Designing a nanobody against a Sorangium guanylate cyclase domain-containing protein

Target sequence, possibly a single domain of the protein: MITDISAFSSSKLEIGSAVKVPSATVLFVDMRSSTRRAYELGAAKTYITMHSLLPALAHIVAEQNGYIVGFRGDGLFAVFGIDSNGNPSIGAKAVGTACQAGCYMVEAVEAAVNPILEAFDIPGDVAVGVGVDAGEIVITKIGLQGMWEITAYGDAVNRAAKLCSKGSGQVIVSTEAQTNIGTSKNGKLKISKYIPFDDNLFGQVVTSDASLLPAKMSLLG

Starting nanobody (VHH): QVQLVESGGGLVQPGGSLRLSCAASGITSPNTVMGWYRQAPGKQRELVARSSYRGRTRYADSVKGRFTISRDNDKSTVYLQMNSLKPEDTAVYYCNIIEVLDVIFDLENSWGQGTQVTVSS

Predicted structure:
Amino acid sequence: MITDISAFSSSKLEIGSAVKVPSATVLFVDMRSSTRRAYELGAAKTYITMHSLLPALAHIVAEQNGYIVGFRGDGLFAVFGIDSNGNPSIGAKAVGTACQAGCYMVEAVEAAVNPILEAFDIPGDVAVGVGVDAGEIVITKIGLQGMWEITAYGDAVNRAAKLCSKGSGQVIVSTEAQTNIGTSKNGKLKISKYIPFDDNLFGQVVTSDASLLPAKMSLLG
Amino acid sequence: QVQLVESGGGLVQPGGSLRLSCAASGITSPNTVMGWYRQAPGKQRELVARSSYRGRTRYADSVKGRFTISRDNDKSTVYLQMNSLKPEDTAVYYCNIIEVLDVIFDLENSWGQGTQVTVSS
Repeated sequence: MITDISAFSSSKLEIGSAVKVPSATVLFVDMRSSTRRAYELGAAKTYITMHSLLPALAHIVAEQNGYIVGFRGDGLFAVFGIDSNGNPSIGAKAVGTACQAGCYMVEAVEAAVNPILEAFDIPGDVAVGVGVDAGEIVITKIGLQGMWEITAYGDAVNRAAKLCSKGSGQVIVSTEAQTNIGTSKNGKLKISKYIPFDDNLFGQVVTSDASLLPAKMSLLG
Repeated sequence: QVQLVESGGGLVQPGGSLRLSCAASGITSPNTVMGWYRQAPGKQRELVARSSYRGRTRYADSVKGRFTISRDNDKSTVYLQMNSLKPEDTAVYYCNIIEVLDVIFDLENSWGQGTQVTVSS
């Protein structure tokens, strides 16, 4: 089950219109070294790689009640903390959920995606970076008649993308957004090392004691 | 159900060697990836090495050059040759088999019961 932002009732915006969402949680995930891998593998093996990777990431977003805004080449961009109409539900309070989703993505890549690729004689050395931030975003329909998409903009979107680029096999949340995870009562998320990602701005590495992978996983069933 | 039987663990001095083996039965798909993970007390389970049916291998950086994975497809058995063992290799080692059903994220995992490897002077 895959849910994208264009399925919202608010996504019936006219081209050029926008809806302000005062509080949302944003996640970016993308593959490391994607240009080098594509060059070395060629189109066919890259196609197989993406069909193993992107559906796995999308599935995790959906299972954690996030909404995919779009696939971005070798990754995706998602929003958490909004309802099916695109309005805030828990907004920035979804930072913990988004970070847990990111930790599941890192786990799934190494424990599932990479072995699948190896079974198809493709190098199983894919790694992803994950960035999480929270704040105000704008959801908008951008483009021309017959040639449009629904997307989101905002400082939180930009910062999540920058954080995403700073790690390999890591989830990095902005220090500001991290305060929304709450106390150790969550029990499963661990916050650690500071990572500079912009002028005077920091993220922190997030890990999880929780494990996603069941004995059987299928997206086609 | 796939069943995994592990053997070969034990106590060894630093610099020593051990060979782990894991025999699988009940496999329903020929497209398998077999390997070894390990878990030390208080740490997450981590990949050590794995091998696809066609012989593609992957190793953790911490074991490259010291450990070698091999498999006997006729016996559905995977082996881990562990050389130049260090105290930090001390862990429970788990055999794993992944039956890959489709490239689009469709697989089945099975795990062994684990075998203890202790590297101590």

The site on this guanylate cyclase domain-containing protein centres on a helical stretch from E110 to F120, which offers both acidic side chains (E110, E118) and nonpolar ones (A112, P115, I116, A119, F120). Nearby lie the target's helical residues Y47 to A56 and its C-terminal loop, including L213 to L220. In the starting design, the nanobody's CDR2 arginines meet the acidic residues, its CDR1 touches the central helix, and its CDR3 reaches across the helices and along the loop.

All structures and binding outcomes here are computed predictions, and none comes from an assay. Numbering is sequential along each chain, with no antibody scheme applied. Swapped residues always belong to the nanobody, and the partners they touch belong to the target. The starting design is the first running best.

1. The first mutant makes two CDR3 swaps, V100->I and F105->L. V100 rests on target I116 and A119, while F105 touches A56, A112, V113, M217 and L219. Predicted binding is essentially unchanged, and the starting design stays. I100 keeps the same partners. L105 retains only A56 and L219, including the backbone hydrogen bond to L219, which suggests that some of the ring's contacts are dispensable in this setting.

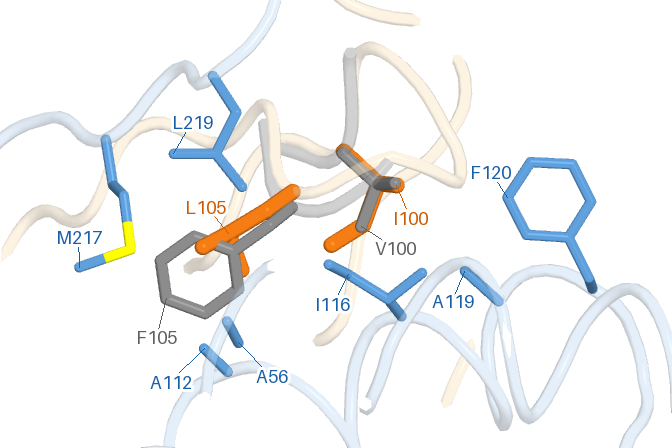
F105->L and V100->I, with old side chains in gray, new ones in orange, and target residues including A56, I116, A119 and L219 in blue. The close-ups each come from a single predicted structure, whose polar contacts are dashed; some don't hold up in repeat predictions, and the text doesn't count them.

2. Next come I104->V and L107->W, also in CDR3. I104 touches target P55 and L220, and L107 lies against A112 and I116 while its backbone bonds to M217. The mutant ranks about the same and is not kept. V104 now faces I48, H51, S52, I116 and F120. W107 adds contact with M217 and L219 but loses the backbone bond, and nanobody F105 gives up several partners, so gains and losses may cancel.

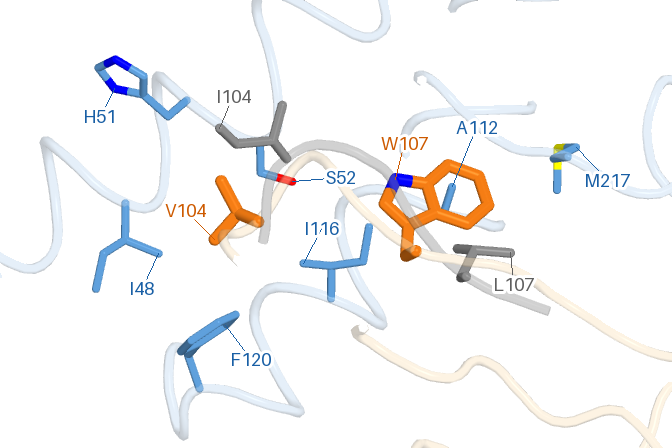
L107->W and I104->V among target H51, S52, A112, I116 and M217.

3. V103->P is paired with N109->I in CDR3. V103 touches target I48 and F120 and hydrogen-bonds through its backbone to target S52; N109 shares a backbone bond with A215. This mutant ranks better and becomes the running best. P103 keeps the bond and the F120 contact, while I109 trades A215 for M217. Proline may stiffen the loop, and isoleucine suits a nonpolar neighbour, but neither swap is tested alone.

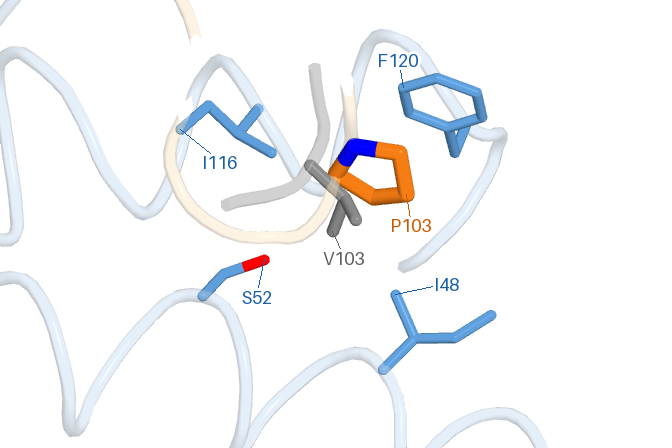
V103->P beside target I48, S52, I116 and F120.

4. V100->L and P103->F alter two residues that meet target F120. V100 also touches I116 and A119, and P103 has the backbone bond to target S52. Predicted binding is reduced, so both swaps are dropped. The nanobody shifts on the target, L100 only grazes its partners, and F103 keeps F120 but loses the bond. The two larger side chains may not fit together here.

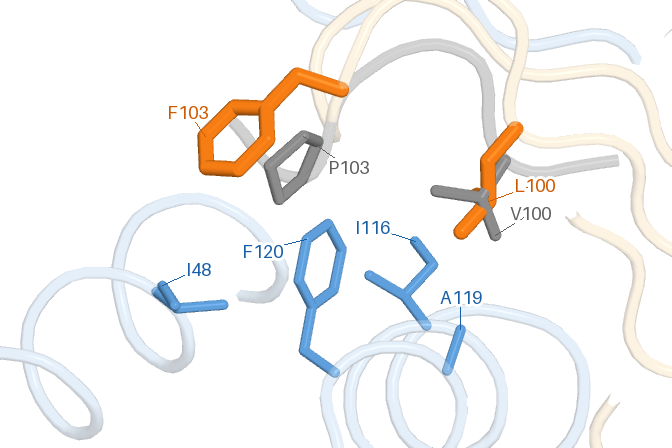
P103->F and V100->L near target I48, I116, A119 and F120, with the old binder laid onto the new pose.

5. This mutant carries D102->S and I104->F in CDR3. D102 has no consistent partner, and I104 now touches target H51. Predicted binding is improved, and both swaps join the running best. F104 lies against Y47 and H51, while S102 brushes I116 and F120. An aromatic ring among aromatic neighbours, or the removal of a charge near nonpolar surface, could outweigh the loss of the backbone bond from nanobody P103.

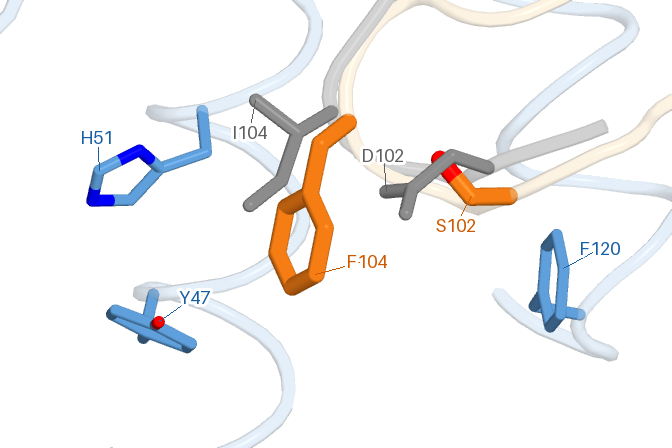
I104->F and D102->S with target Y47, H51 and F120.

6. S102->W, F105->L and L107->Y are made together. S102 only skims target I116 and F120, F105 nestles among target S52, A56, A112, V113, I116 and L220, and L107 touches A112 and I116. The combination is expected to hurt and is set aside. W102 finds no lasting partner, L105 moves to P55, L219 and L220, and Y107 adds L219. Lost contact with the central helix may matter, although mutant 1 tolerates F105->L.

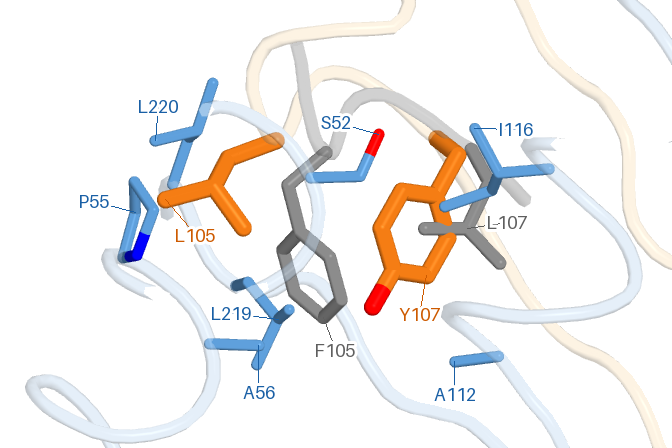
F105->L and L107->Y among target P55, A56, A112, I116 and L219.

7. The swaps N31->M, R50->W and I109->L span all three CDRs. N31 grazes target A119 and F120, and I109 touches M217. R50, in CDR2, forms salt bridges with E110 and E118, bonds to the E110 backbone and rests on P115. The mutant ranks far worse and is discarded. M31 makes fuller contact and L109 keeps M217, but W50 merely lies against N114 and E118. Losing the charge pairing is the likeliest cause.

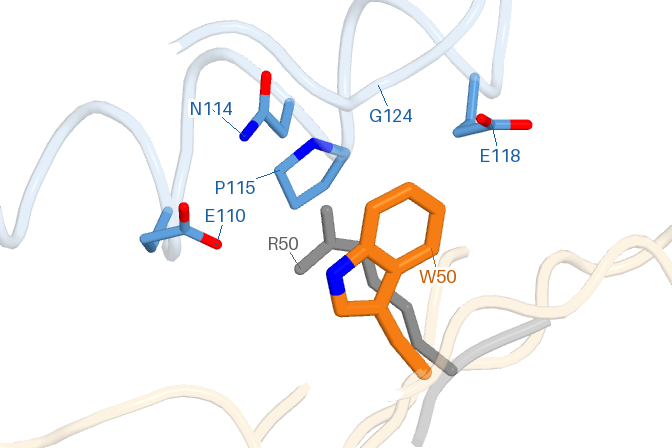
R50->W beside target E110, N114, P115 and E118.

8. R50->S comes with P103->R and I109->F. R50 bridges target E110 and E118, P103 touches I48 and F120, and I109 meets M217. Predicted binding is greatly reduced, and the running best stands. The mutant cannot be placed reliably on the target, so its contacts are unknown. Removing a charge from the acidic patch while adding one beside nonpolar residues is plausibly unfavorable.

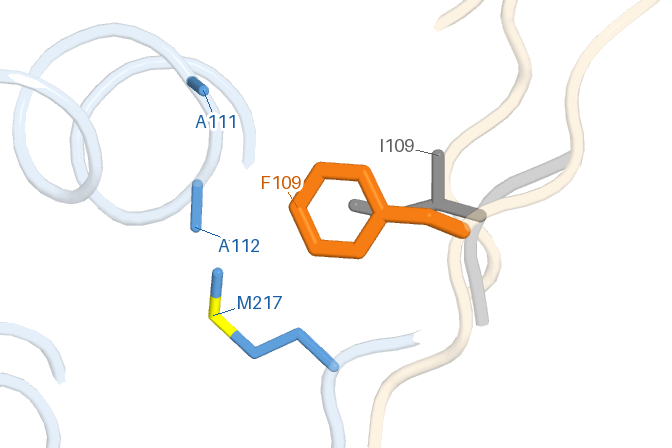
I109->F with target A111, A112 and M217.

9. V33->L in CDR1 and I98->Y in CDR3 change two residues that sit on target P115, with V33 also touching A119. The pair ranks far worse and is not kept. L33 exchanges A119 for E118, and Y98 adds contact with A111 and a hydrogen bond to its backbone. The nanobody's framework residues Y37 and Q44 lose contacts, suggesting that extra bulk over P115 disturbs how the whole domain sits.

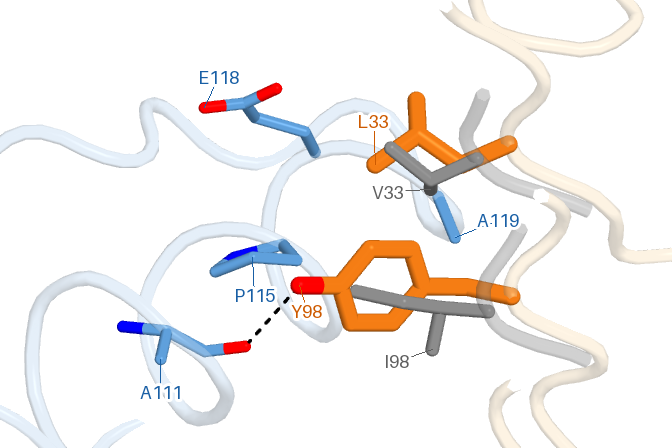
V33->L and I98->Y around target A111, P115, E118 and A119.

10. Here the swaps are F104->I and I109->S. F104 rests against target Y47 and H51, and I109 against M217. The mutant ranks worse, so the old residues stay. I104 makes only glancing contact with H51 and L220, and S109 has no regular partner. Reduced nonpolar contact at either position could explain the result.

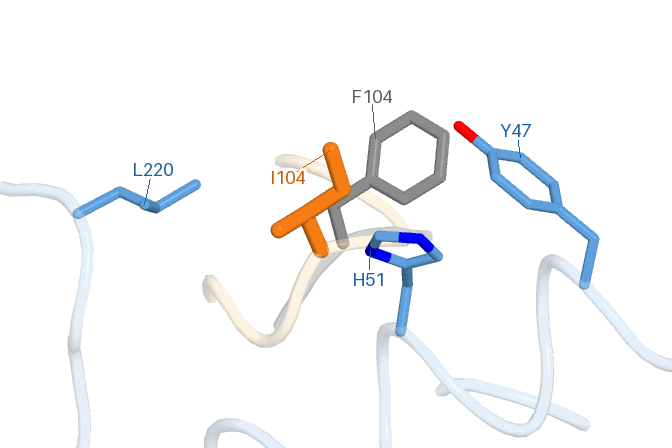
F104->I near target Y47, H51 and L220.

11. V33->I is combined with F104->W. V33 touches target P115 and A119, and F104 touches Y47 and H51. Together the swaps are expected to hurt, and neither is carried forward. Both new residues keep those partners, while I33 adds E118 and W104 hydrogen-bonds to H51. These contacts do not explain the decline.

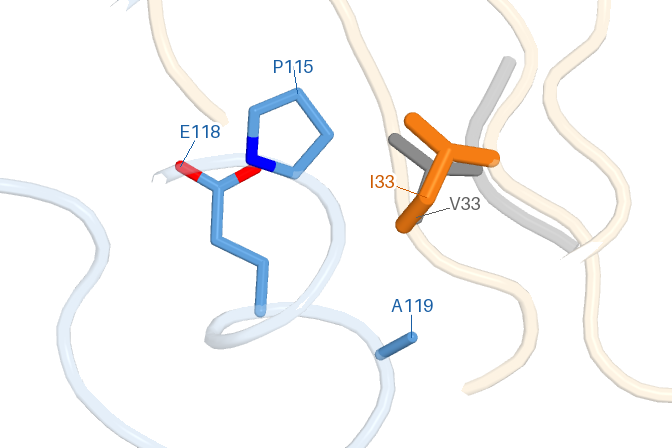
V33->I beside target P115, E118 and A119.

12. This mutant has R58->K in CDR2 and S102->T in CDR3. R58 forms a salt bridge with target E110 and bonds to the G124 backbone; S102 brushes I116 and F120. Predicted binding is about unchanged, and the running best remains. K58 keeps the salt bridge without the G124 bond, and T102 stays peripheral. Preserving the positive charge may be enough at position 58 in this design.

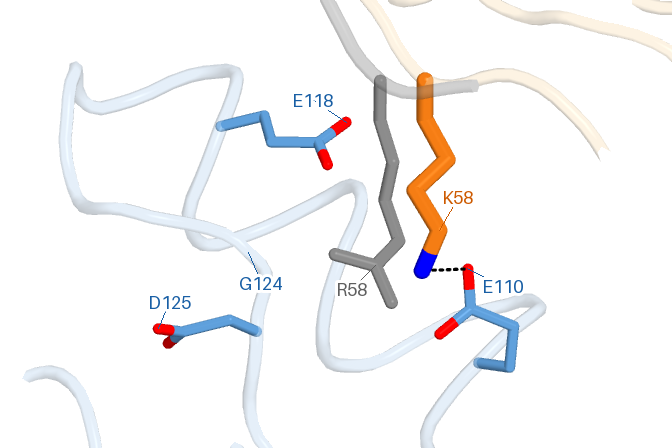
R58->K with target E110, E118, G124 and D125.

13. R56->I in CDR2 accompanies F105->L and L107->A. R56 touches target E118 and pairs with D121, F105 spans the helices around A56 and A112, and L107 covers A112 and I116. The mutant ranks worse and is dropped. I56 touches D121 but cannot form a salt bridge, L105 leaves the central helix, and A107 reaches only I116. Both electrostatic and nonpolar losses may contribute.

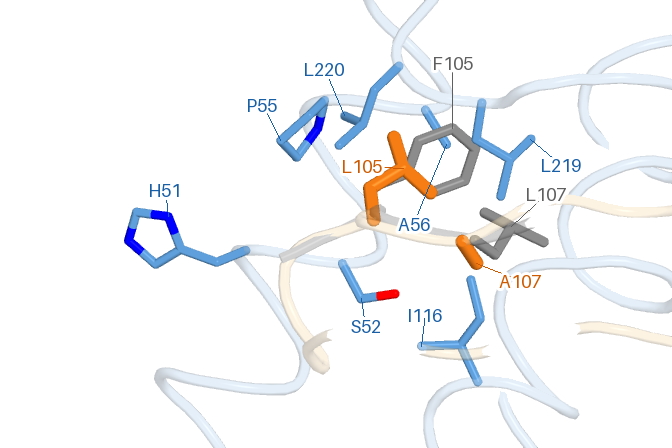
F105->L and L107->A among target P55, A56, I116 and L220.

14. P30->D in CDR1 is made with I98->V and L107->F. P30 has no stable contact, I98 sits on target P115, and L107 touches A112 and I116. Predicted binding is improved, and all three swaps enter the running best. D30 still lacks a partner and V98 keeps P115. F107 retains both neighbours and adds contact and a backbone bond with M217, while nanobody Y37 and L47 reach target E110. The ring may fill its space better and valine may ease crowding, but their effects cannot be separated.

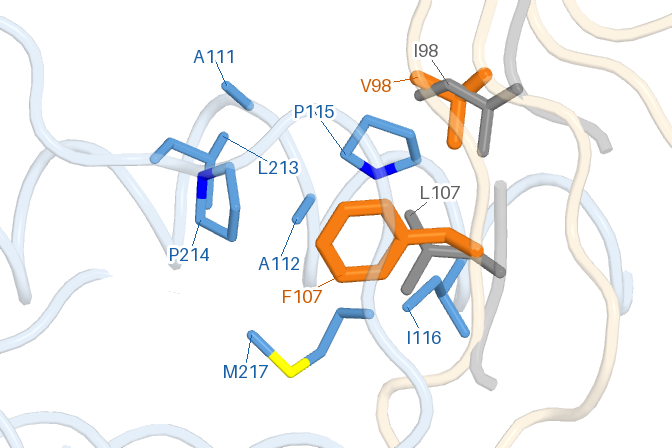
L107->F and I98->V with target A112, P115, I116 and M217.

15. V33->W and V98->W replace the two valines on target P115, of which V33 also meets A119. This is expected to hurt greatly, and the valines stay. No dependable bound arrangement emerges. As with mutant 9, a reasonable inference is that there is little room over P115.

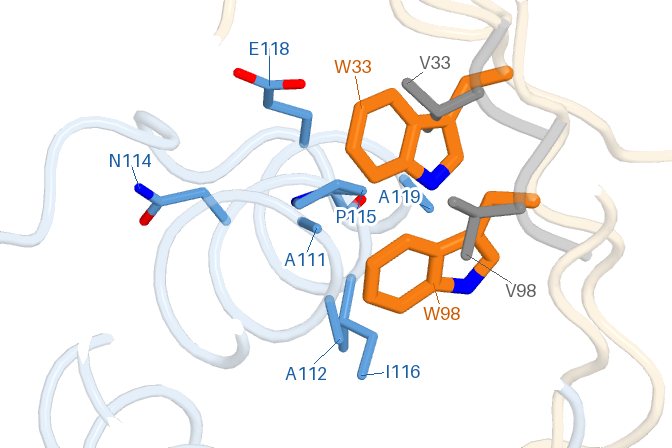
V98->W and V33->W near target A111, P115 and A119, with the mutant laid onto the earlier design's pose.

16. The swaps are R50->M, R56->G and F107->W. R50 pairs with target E110 and E118, R56 pairs with D121, and F107 touches A112, I116 and M217. The mutant ranks far worse and is discarded. M50 still touches the helix but makes no salt bridges, and G56 loses contact. Since W107 keeps the old interactions and adds L213, the missing arginines are the more likely cause.

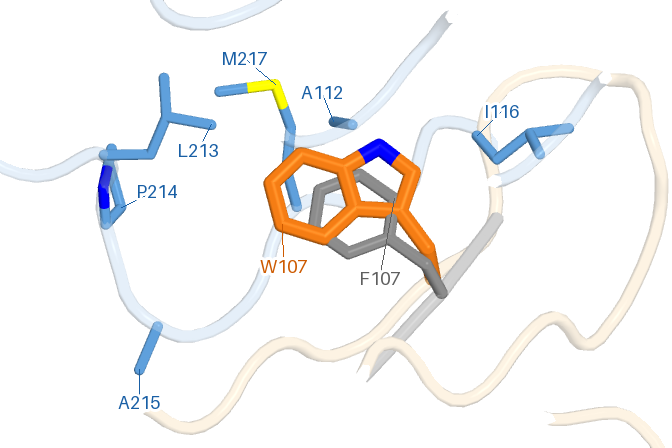
F107->W among target A112, I116, L213 and M217.

17. R58->Y, V98->L and D106->N are tried together. R58 now lies against target G124 and D125 and bonds to the G124 backbone, V98 touches P115, and D106 in CDR3 touches S218. Predicted binding is reduced, and none is kept. Y58 only grazes E118 and G124, N106 skims S218 and L220, and L98 stays on P115. The looser contacts, or the added bulk at position 98, may be responsible.

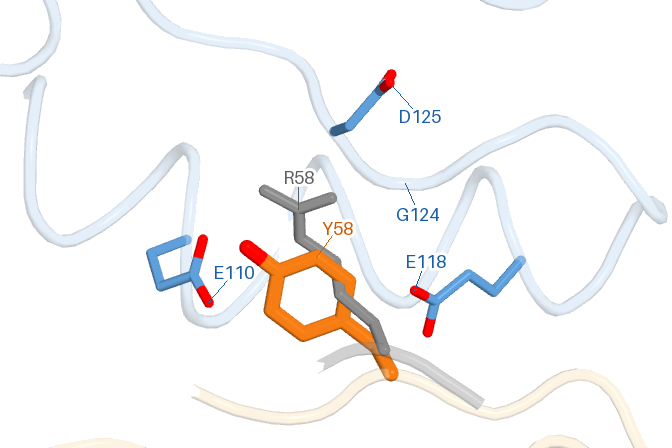
R58->Y beside target E110, E118, G124 and D125.

The overall best is mutant 14, which ranks far better than the start and has a confidently predicted interface. It carries P30->D, I98->V, D102->S, V103->P, I104->F, L107->F and N109->I.

Final sequence: QVQLVESGGGLVQPGGSLRLSCAASGITSDNTVMGWYRQAPGKQRELVARSSYRGRTRYADSVKGRFTISRDNDKSTVYLQMNSLKPEDTAVYYCNIVEVLSPFFDFEISWGQGTQVTVSS

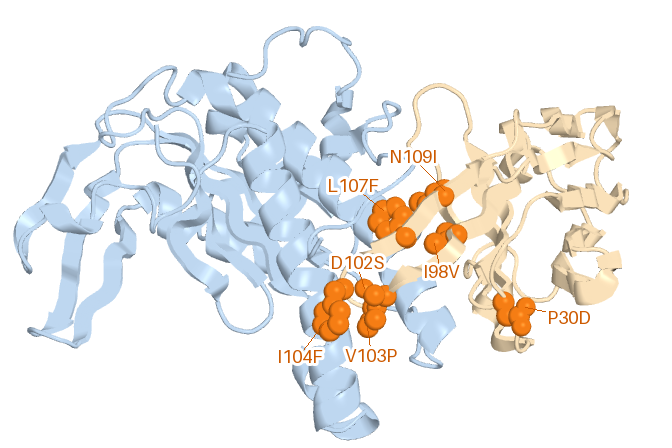
The final complex, with the target in pale blue, the nanobody in pale orange, and side chains that differ from the start as orange spheres.

Against this target, the predictions favor positive charge in CDR2. Nanobody R50 pairs with target E110 and E118, and R56 with D121. Every mutant lacking either arginine ranks worse, and far worse when R50 is gone, although each carries other swaps too. Position 58 tolerates lysine in the one setting tried. Over target P115, the predictions favor compact valines at nanobody positions 33 and 98.

In CDR3 they favor a largely nonpolar surface: V100 and P103 near target F120, F104 against H51, F105 between A56 and A112, and F107 across A112, I116 and M217. Nanobody F107 and I109 also make backbone bonds to the target's C-terminal loop, where nanobody E108 pairs with target K216. The changes to avoid, by these predictions, are neutralizing the CDR2 arginines, enlarging the residues over target P115, and trimming several nonpolar CDR3 side chains at once.